# Fitting a nanobody to a ParE-like toxin domain

How does a binder cover a greasy patch when charged side chains lie right beside it? Burying hydrocarbon pays, but stripping water from a charge costs energy unless a partner is supplied. That was the problem posed by our target, a ParE-like toxin domain-containing protein from a bacterial type II toxin-antitoxin system.

The target sequence was: MRMFEIRSAKAVRKDLKKLSPEVLKNIKTVHFRNIRENPFQPDELGYAFKGMRSCHFSHKGTSYRIIYEIFEKDELIVIVMIGHREGFYEKLKRRLI

The starting nanobody was: EVQLVESGGGTVQPGGSLRLSCEVSGTILVFYNLGWDRQAPGKQRELVATITGFGFAKYADSVKGRFAISRDKDKNTVYLEMNNLKPEDTAVYYCDVGRNPLFSDDNERSWGQGTQVTVSS

Structure prediction before any mutation:
């Protein structure tokens, strides 16, 4: 059984700082673990971002996304962006392209 | 510690195709942005194509629509597919590598030894 290491892009530090302490705790204790244990389960993005995955969750009525890519040979998951749903595609494009 | 090995050059007729390869060792591709430069005799080195560690490509105007850059994460390799080759594409092609700015502020770049592409009738 594979165990994936999680690494984050530098800009994710600022993403995390924008989140409430409750959401941050939920991400670190539940969602990163779920991604590490089942990295292929969340939906794959389409179009320009095909191959990347989006973990979706809600907290107190706000929808959030964790975007990552899997580097399977290297047993590595790279977190690219964390934020809420509004303007998500444009923000991802600005960061990656 | 990052090492680059270019291959795939050769001689072709105008309109022909070649596929260049750049095998990267000592790292994981996501941490780097890669590209291909070329230099013809008597000319300055020019950037041909780039690909980010996440697979997003950009091209020089002179090669758009004819060349395609891609990566294979499992082989740690970047490719340049060159189609409809013209005599003016004749050059030594160099794989270049620099840090992915999403992970590092280091601006240093390294190049391989190059592979010759010759387009002649």
């Amino acid at each position: 059984m594979r165990m994936f290491e999680i690494r984050s892009a530098k800009a994710v530090r600022k993403d995390l700082k924008k989140l409430s302490p409750e959401v941050l705790k939920n991400i670190k204790t539940v969602h990163f673990r779920n991604i590490r244990e089942n990295p292929f389960q969340p939906d794959e993005l389409g179009y320009a971002f095909k191959g990347m995955r989006s973990c979706h969750f809600s907290h107190k009525g706000t929808s959030y996304r964790i975007i990552y890519e899997i580097f399977e040979k290297d047993e590595l998951i790279v977190i690219v962006m964390i934020g809420h749903r509004e303007g998500f595609y444009e923000k991802l494009k600005r960061r990656l392209i | 510690e990052v090492q680059l090995v270019e291959s795939g050059g050769g001689t072709v007729q105008p309109g022909g195709s070649l596929r260049l390869s750049c095998e990267v060792s000592g790292t994981i591709l996501v941490f780097y942005n890669l590209g291909w430069d070329r230099q013809a005799p008597g000319k300055q080195r020019e950037l041909v194509a780039t690909i980010t560690g996440f697979g997003f490509a950009k091209y020089a105007d002179s090669v758009k629509g004819r060349f395609a850059i891609s990566r294979d994460k499992d082989k740690n390799t970047v490719y340049l597919e060159m189609n409809n080759l013209k005599p003016e594409d004749t050059a030594v092609y160099y794989c270049d590598v620099g840090r992915n700015p999403l992970f590092s502020d280091d601006n240093e770049r390294s190049w391989g030894q190059g592979t010759q592409v010759t387009v002649s009738s």

No experiment stands behind these structures or binding outcomes; all are predictions. Numbering runs sequentially along each chain rather than by an antibody convention.

At the outset, all three binding loops, CDR1 to CDR3, laid nonpolar side chains on the target, while binder framework residues Arg71 and Lys73 formed salt bridges with target Glu69. Each candidate made one or more swaps in the best binder so far, which we will call the template.

## 1. Gly98Arg

We begin in CDR3, where binder Gly98 had no lasting contact with the target. The modeled complex suggested that Gly98Arg left binding about unchanged. The arginine found no steady partner either, and the template stayed.

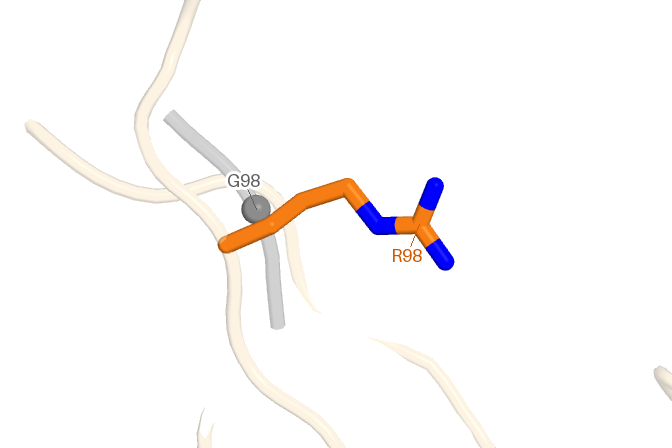
Gly98Arg is shown with the old residue gray and the new one orange; target residues, blue in these close-ups, are too distant to appear here. Throughout, dashed lines are the polar contacts of just the one model drawn; the text counts only contacts that most of the models share.

## 2. Phe56Gly

In CDR2, binder Phe56 rested against target Ala48, Phe49, Met52, Leu96 and Ile97. Predicted affinity after Phe56Gly fell sharply relative to the template. No reliable bound structure emerged, probably because glycine left nothing to fill this hydrophobic patch.

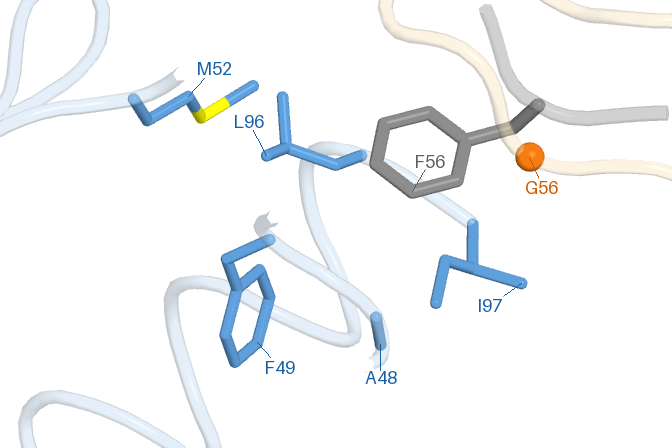
Phe56Gly is shown with target Ala48, Phe49, Met52, Leu96 and Ile97.

## 3. Ile28Pro/Leu34Ile/Gly98Arg

Binder Ile28, in CDR1, touched target Asp74 and Leu76, while binder Leu34 and Gly98 had no steady target partners. With these swaps, the nanobody was expected to bind more strongly, and it became the template. Pro28 kept the same neighbors and the other two gained none, so contacts did not explain the gain. Proline may have stiffened the loop, but its effect was never isolated.

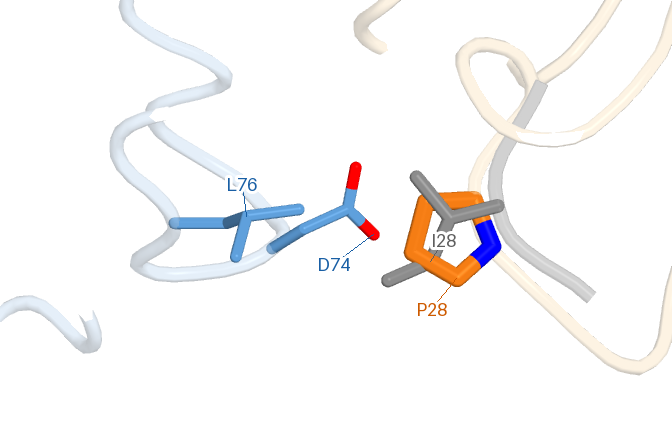
Ile28Pro is shown beside target Asp74 and Leu76.

## 4. Asn100Asp

Binder Asn100, in CDR3, made no persistent contact with the target. For Asn100Asp, the affinity prediction pointed up, and the swap was carried forward. The aspartate made no steady contact itself, but binder Phe54 now reached target Glu69 and Phe71, and binder Leu102 reached target Ala9. That suggested an indirect effect on how the loops settled.

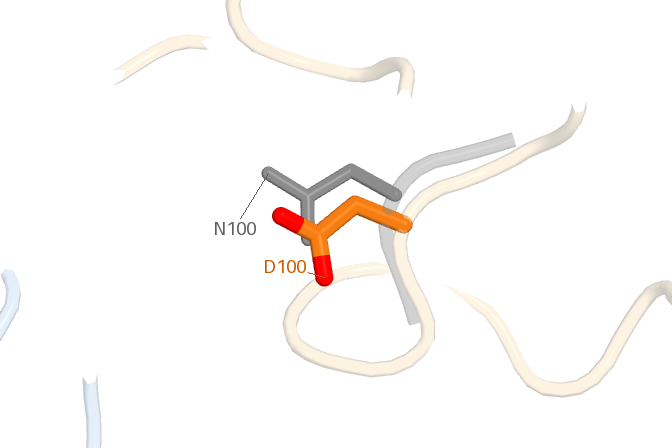
Asn100Asp is shown with no target residue near enough to draw.

## 5. Phe56His/Leu102Trp/Phe103Ile

Binder Phe56 sat in its hydrophobic patch. In CDR3, Leu102 touched target Ala9 and Arg95 and hydrogen-bonded, backbone to backbone, with target Lys10; binder Phe103 lay against target Ser8, Ala9 and Val78. Modeling suggested that these swaps greatly loosened binding, leaving no trustworthy pose. A more polar ring at 56 or a reshaped CDR3 could have been responsible.

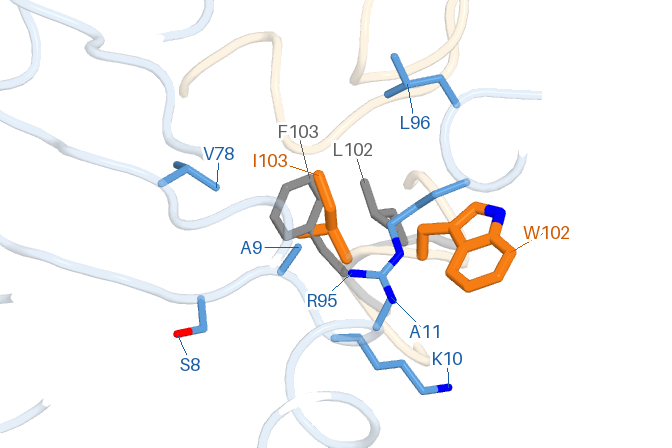
Leu102Trp/Phe103Ile is shown with target residues including Ser8, Ala9, Lys10, Val78 and Arg95.

## 6. Asn107Asp

Farther along CDR3, binder Asn107 had no stable hold on the target. Computed affinity following Asn107Asp stayed about level with the template, which was retained. The new charge also lacked a target partner, plausibly why it mattered little.

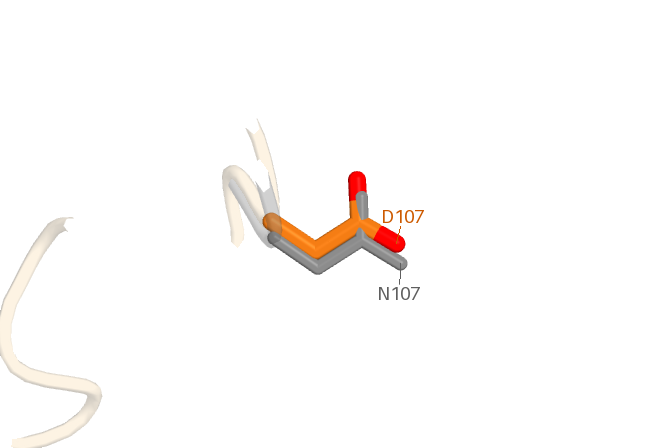
Asn107Asp is shown with no target residue in drawing range.

## 7. Leu29Ile/Asn33Ile/Asp106Ser/Asn107Asp

None of these binder residues, two in CDR1 and two in CDR3, consistently touched the target. So edited, the nanobody was predicted to bind more strongly, and it became the template. The replacements made no steady contacts, and a backbone hydrogen bond between binder Asp74 and target Lys73 disappeared. The contacts left this improvement unexplained.

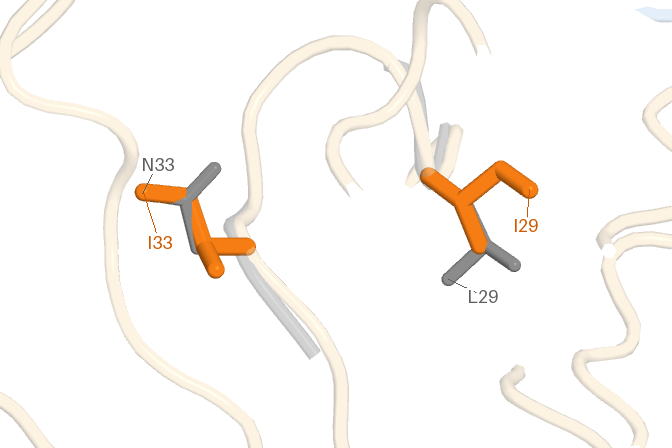
Leu29Ile/Asn33Ile is shown with no target residue close enough to include.

## 8. Phe31Val/Phe54Leu/Ser104Gly

Binder Phe31, in CDR1, leaned on target Arg7 and Leu76. Binder Phe54, in CDR2, spanned target Met52, Glu69, Phe71, Val78 and Val80, and binder Ser104 grazed target Lys10. Here the affinity prediction pointed down.

Val31 only brushed target Arg7, Leu54 lost target Val78, and Gly104 had no steady contact. Binder Pro101 also lost its backbone hydrogen bond to target Lys10. The smaller side chains probably covered the surface less fully.

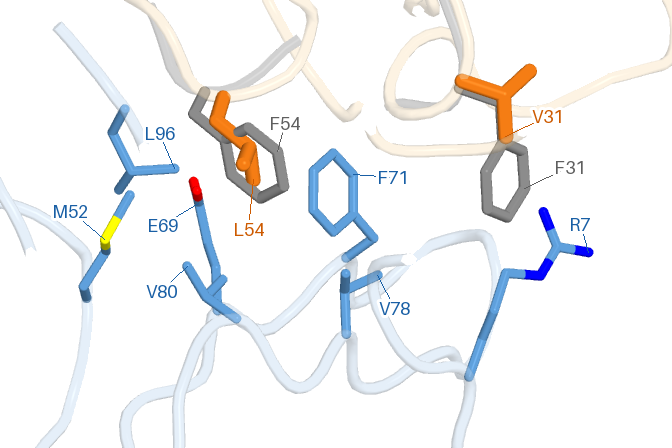
Phe31Val/Phe54Leu is shown with target residues including Arg7, Met52, Phe71 and Val78.

## 9. Gly53Ile/Phe54Tyr/Ser104Met

Next to binder Phe54 and its mostly nonpolar seat, Gly53 skimmed target Phe71; binder Ser104 skimmed target Lys10. The model suggested that this combination loosened binding severely, and it gave no dependable pose. Bulk at 53 or a buried hydroxyl at 54 might have spoiled the fit, though the swaps were not separated.

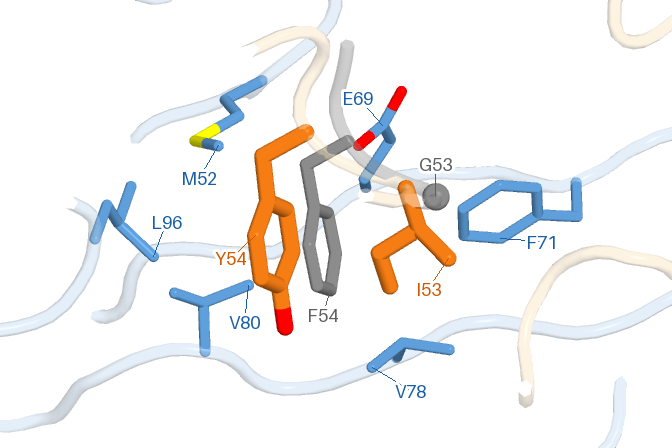
Gly53Ile/Phe54Tyr is shown with target Met52, Glu69, Phe71, Val78, Val80 and Leu96.

## 10. Ile33Asn/Asp100Asn/Asp107Asn

These swaps restored the starting asparagines at three binder positions without steady target contacts. Predicted affinity decreased against the template. The asparagines found no target partners, and although binder Phe56 gained target Ala48, binder Phe54 lost target Glu69 and Phe71. That loss mirrored candidate 4, supporting an indirect role for binder Asp100 without proving it.

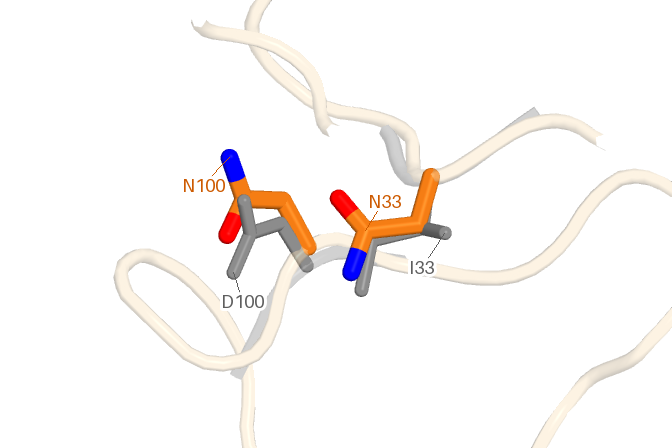
Ile33Asn/Asp100Asn is shown with the target too distant to draw.

## 11. Val30Ile/Phe56Asn/Leu102Trp/Asp105Asn

Binder Val30, in CDR1, touched target Phe71 and Val78, and binder Phe56 filled its patch. Binder Leu102 and Asp105 held target Lys10, by a backbone hydrogen bond and a salt bridge respectively. This candidate was expected to bind far less strongly than the template, and its placement was uncertain. Given candidate 2, losing the ring at 56 was a likely contributor.

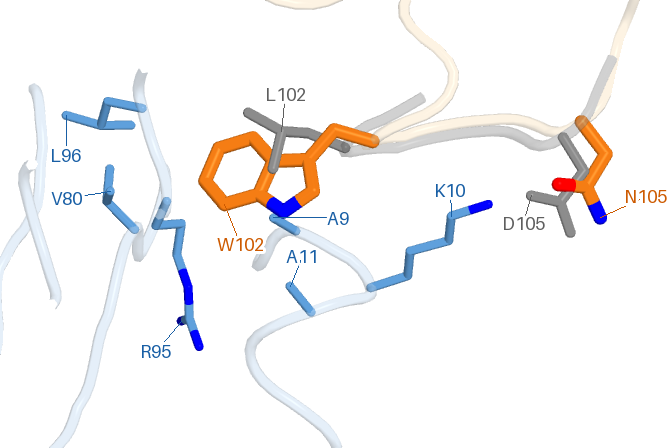
Leu102Trp/Asp105Asn is shown with target residues including Ala9, Lys10 and Arg95.

## 12. Val30Ile/Lys58Tyr/Leu102Asn/Ser104Arg

Binder Val30 met target Phe71 and Val78, and binder Leu102 met target Ala9 and Lys10. Binder Lys58 and Ser104 made glancing contact with target Ile97 and Lys10, respectively. The affinity prediction dropped steeply, with no credible pose to inspect. A polar residue at 102, or an arginine near target Lys10, could have contributed.

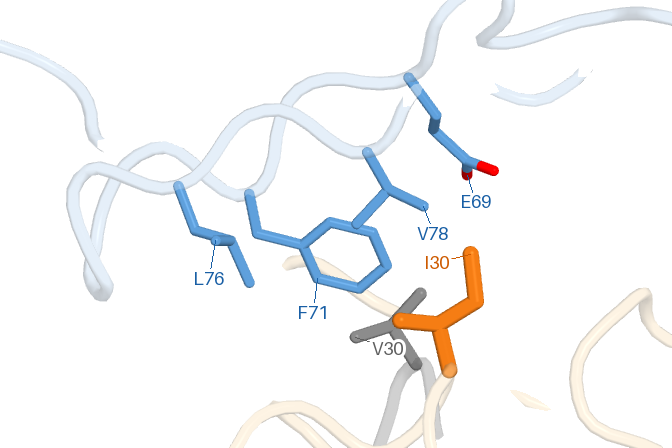
Val30Ile is shown with target Glu69, Phe71, Leu76 and Val78.

## 13. Phe54Trp/Pro101Thr/Ser104Gly

Binder Phe54 lay across the target's strands, while binder Pro101 made a backbone hydrogen bond to target Lys10, which binder Ser104 grazed. The modeled complex suggested much looser binding than the template's.

Trp54 reached target Leu96 but gave up Phe71 and Val78. Thr101 merely brushed target Lys10, and Gly104 held nothing steadily. Binder Phe56 gained target Ala48, but binder Phe31 and Phe103 lost target Arg7 and Ser8, respectively. The larger ring and altered CDR3 may together have shifted the interface.

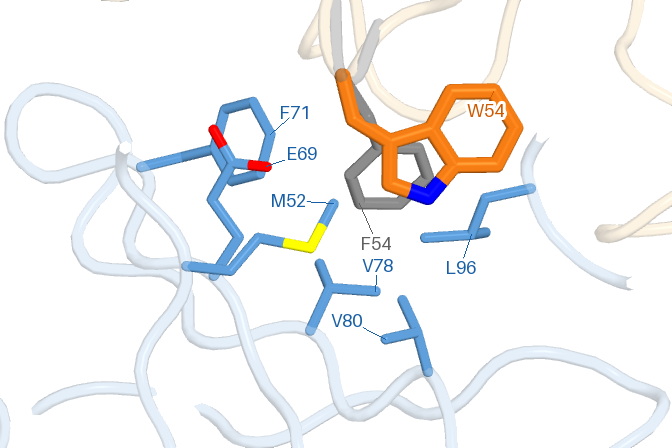
Phe54Trp is shown among target Met52, Glu69, Phe71, Val78, Val80 and Leu96.

## 14. Phe54Asn

Now binder Phe54, which touched target Met52, Glu69, Phe71, Val78 and Val80, was swapped alone. Computed affinity following Phe54Asn decreased. The asparagine kept target Met52 and hydrogen-bonded to target Glu69, but lost the rest, while binder Phe56 picked up target Ala48. Apparently the hydrogen bond could not repay the lost hydrophobic burial.

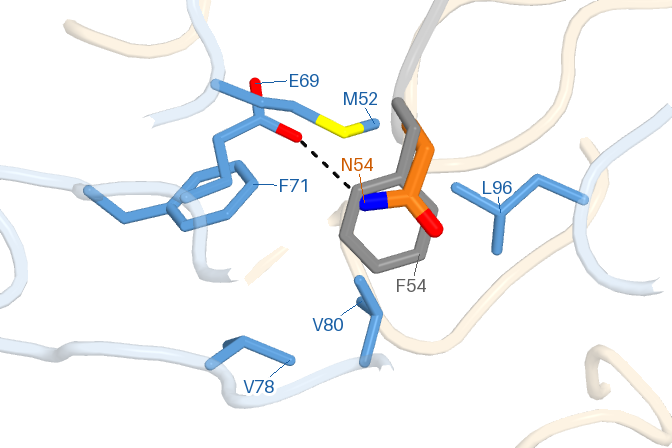
Phe54Asn is shown with target Met52, Glu69, Phe71, Val78, Val80 and Leu96.

## 15. Val30Leu/Phe56Met/Pro101Ser

Binder Val30 and Phe56 occupied their nonpolar sites, and binder Pro101 bonded to target Lys10. With these swaps, the nanobody was predicted to bind far more weakly than the template. No convincing pose emerged. Flexible methionine may have been a poor substitute for a flat ring, although the other swaps could share the blame.

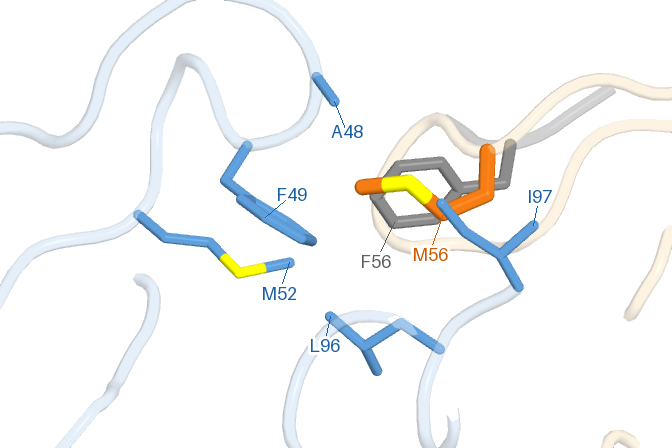
Phe56Met is shown with target Ala48, Phe49, Met52, Leu96 and Ile97.

## 16. Pro28Ser/Phe56Trp/Pro101Glu/Phe103Ile

Binder Pro28 touched target Asp74 and Leu76, binder Phe56 held its patch, and binder Pro101 and Phe103 lined the target stretch from Ser8 to Lys10. The affinity prediction came out far lower, and the new contacts could not be assigned. Losing two prolines may have loosened the loops, and tryptophan may have crowded the patch.

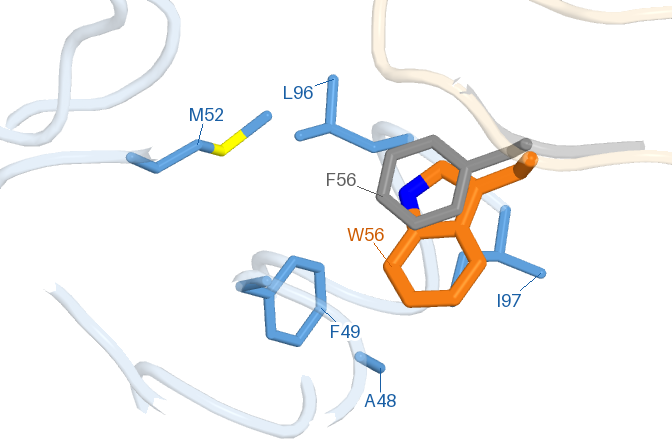
Phe56Trp, laid onto the template's pose, is shown with target Ala48, Phe49, Met52, Leu96 and Ile97.

## 17. Val30Ala/Leu102Ile/Asp105Glu

Binder Val30 contacted target Phe71 and Val78, binder Leu102 contacted target Ala9 and Lys10, and binder Asp105 paired with that lysine. The modeled complex suggested essentially unchanged binding, so the template stayed. Ala30 kept only target Phe71, while Ile102 and Glu105 preserved their predecessors' interactions, presumably because their chemistry was so similar.

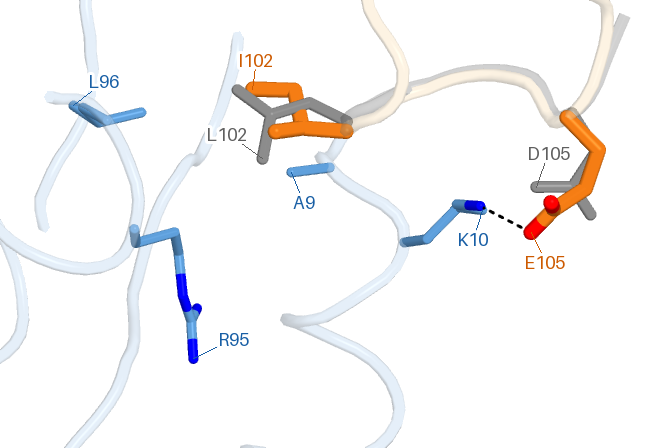
Leu102Ile/Asp105Glu is shown with target Ala9, Lys10, Arg95 and Leu96.

## 18. Asp105Arg

This swap reversed the charge of binder Asp105, the salt-bridge partner of target Lys10. Predicted affinity was roughly maintained, and the template was kept. Arg105 put a positive charge near the lysine, so the bridge had probably contributed little, perhaps because water screened the charges.

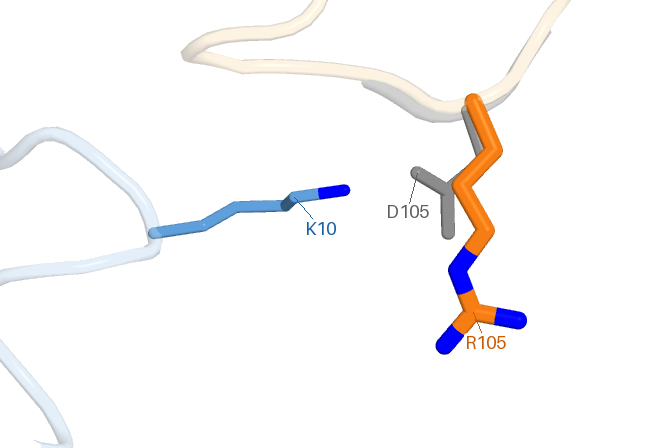
Asp105Arg is shown beside target Lys10.

## What this target wants from a binder

The best design overall was candidate 7, predicted to bind far better than the starting nanobody. It carried Ile28Pro/Leu29Ile/Asn33Ile/Leu34Ile/Gly98Arg/Asn100Asp/Asp106Ser/Asn107Asp.

Its sequence was: EVQLVESGGGTVQPGGSLRLSCEVSGTPIVFYIIGWDRQAPGKQRELVATITGFGFAKYADSVKGRFAISRDKDKNTVYLEMNNLKPEDTAVYYCDVRRDPLFSDSDERSWGQGTQVTVSS

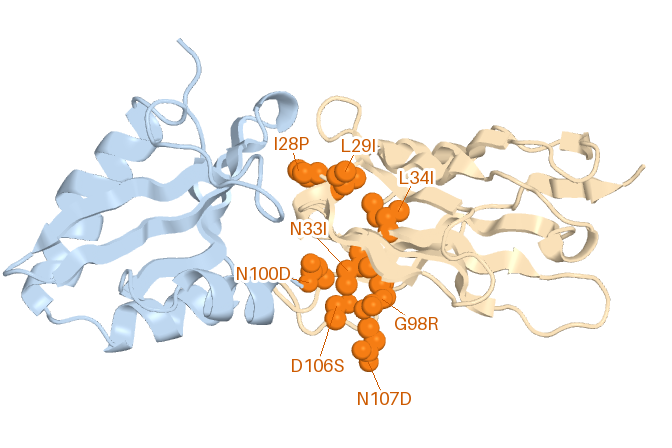
The final complex is shown with the target pale blue, the binder pale orange, and side chains that differ from the start as orange spheres.

The predictions favored phenylalanine at binder positions 54 and 56, the first covering the target's strands around Phe71 and Val78, the second meeting target Phe49, Met52, Leu96 and Ile97. Every candidate that replaced either fared worse, though only Phe54Asn and Phe56Gly were tried alone.

Around that core, the confidently modeled interface kept nonpolar binder residues at 28, 30, 31, 102 and 103, and backbone hydrogen bonds from binder Pro101 and Leu102 to target Lys10. Binder Arg71 and Lys73 still paired with target Glu69 but were never varied. Position 105 accepted either charge, and alanine at 30 and isoleucine at 102 were tolerated together.

The predicted gains came from swaps lying mostly outside direct contact, with Asn100Asp the only one shown to help alone. The predictions therefore favored tuning the supporting loop residues, preserving the CDR3 backbone contacts, and avoiding smaller, bulkier or more polar replacements for the two CDR2 phenylalanines.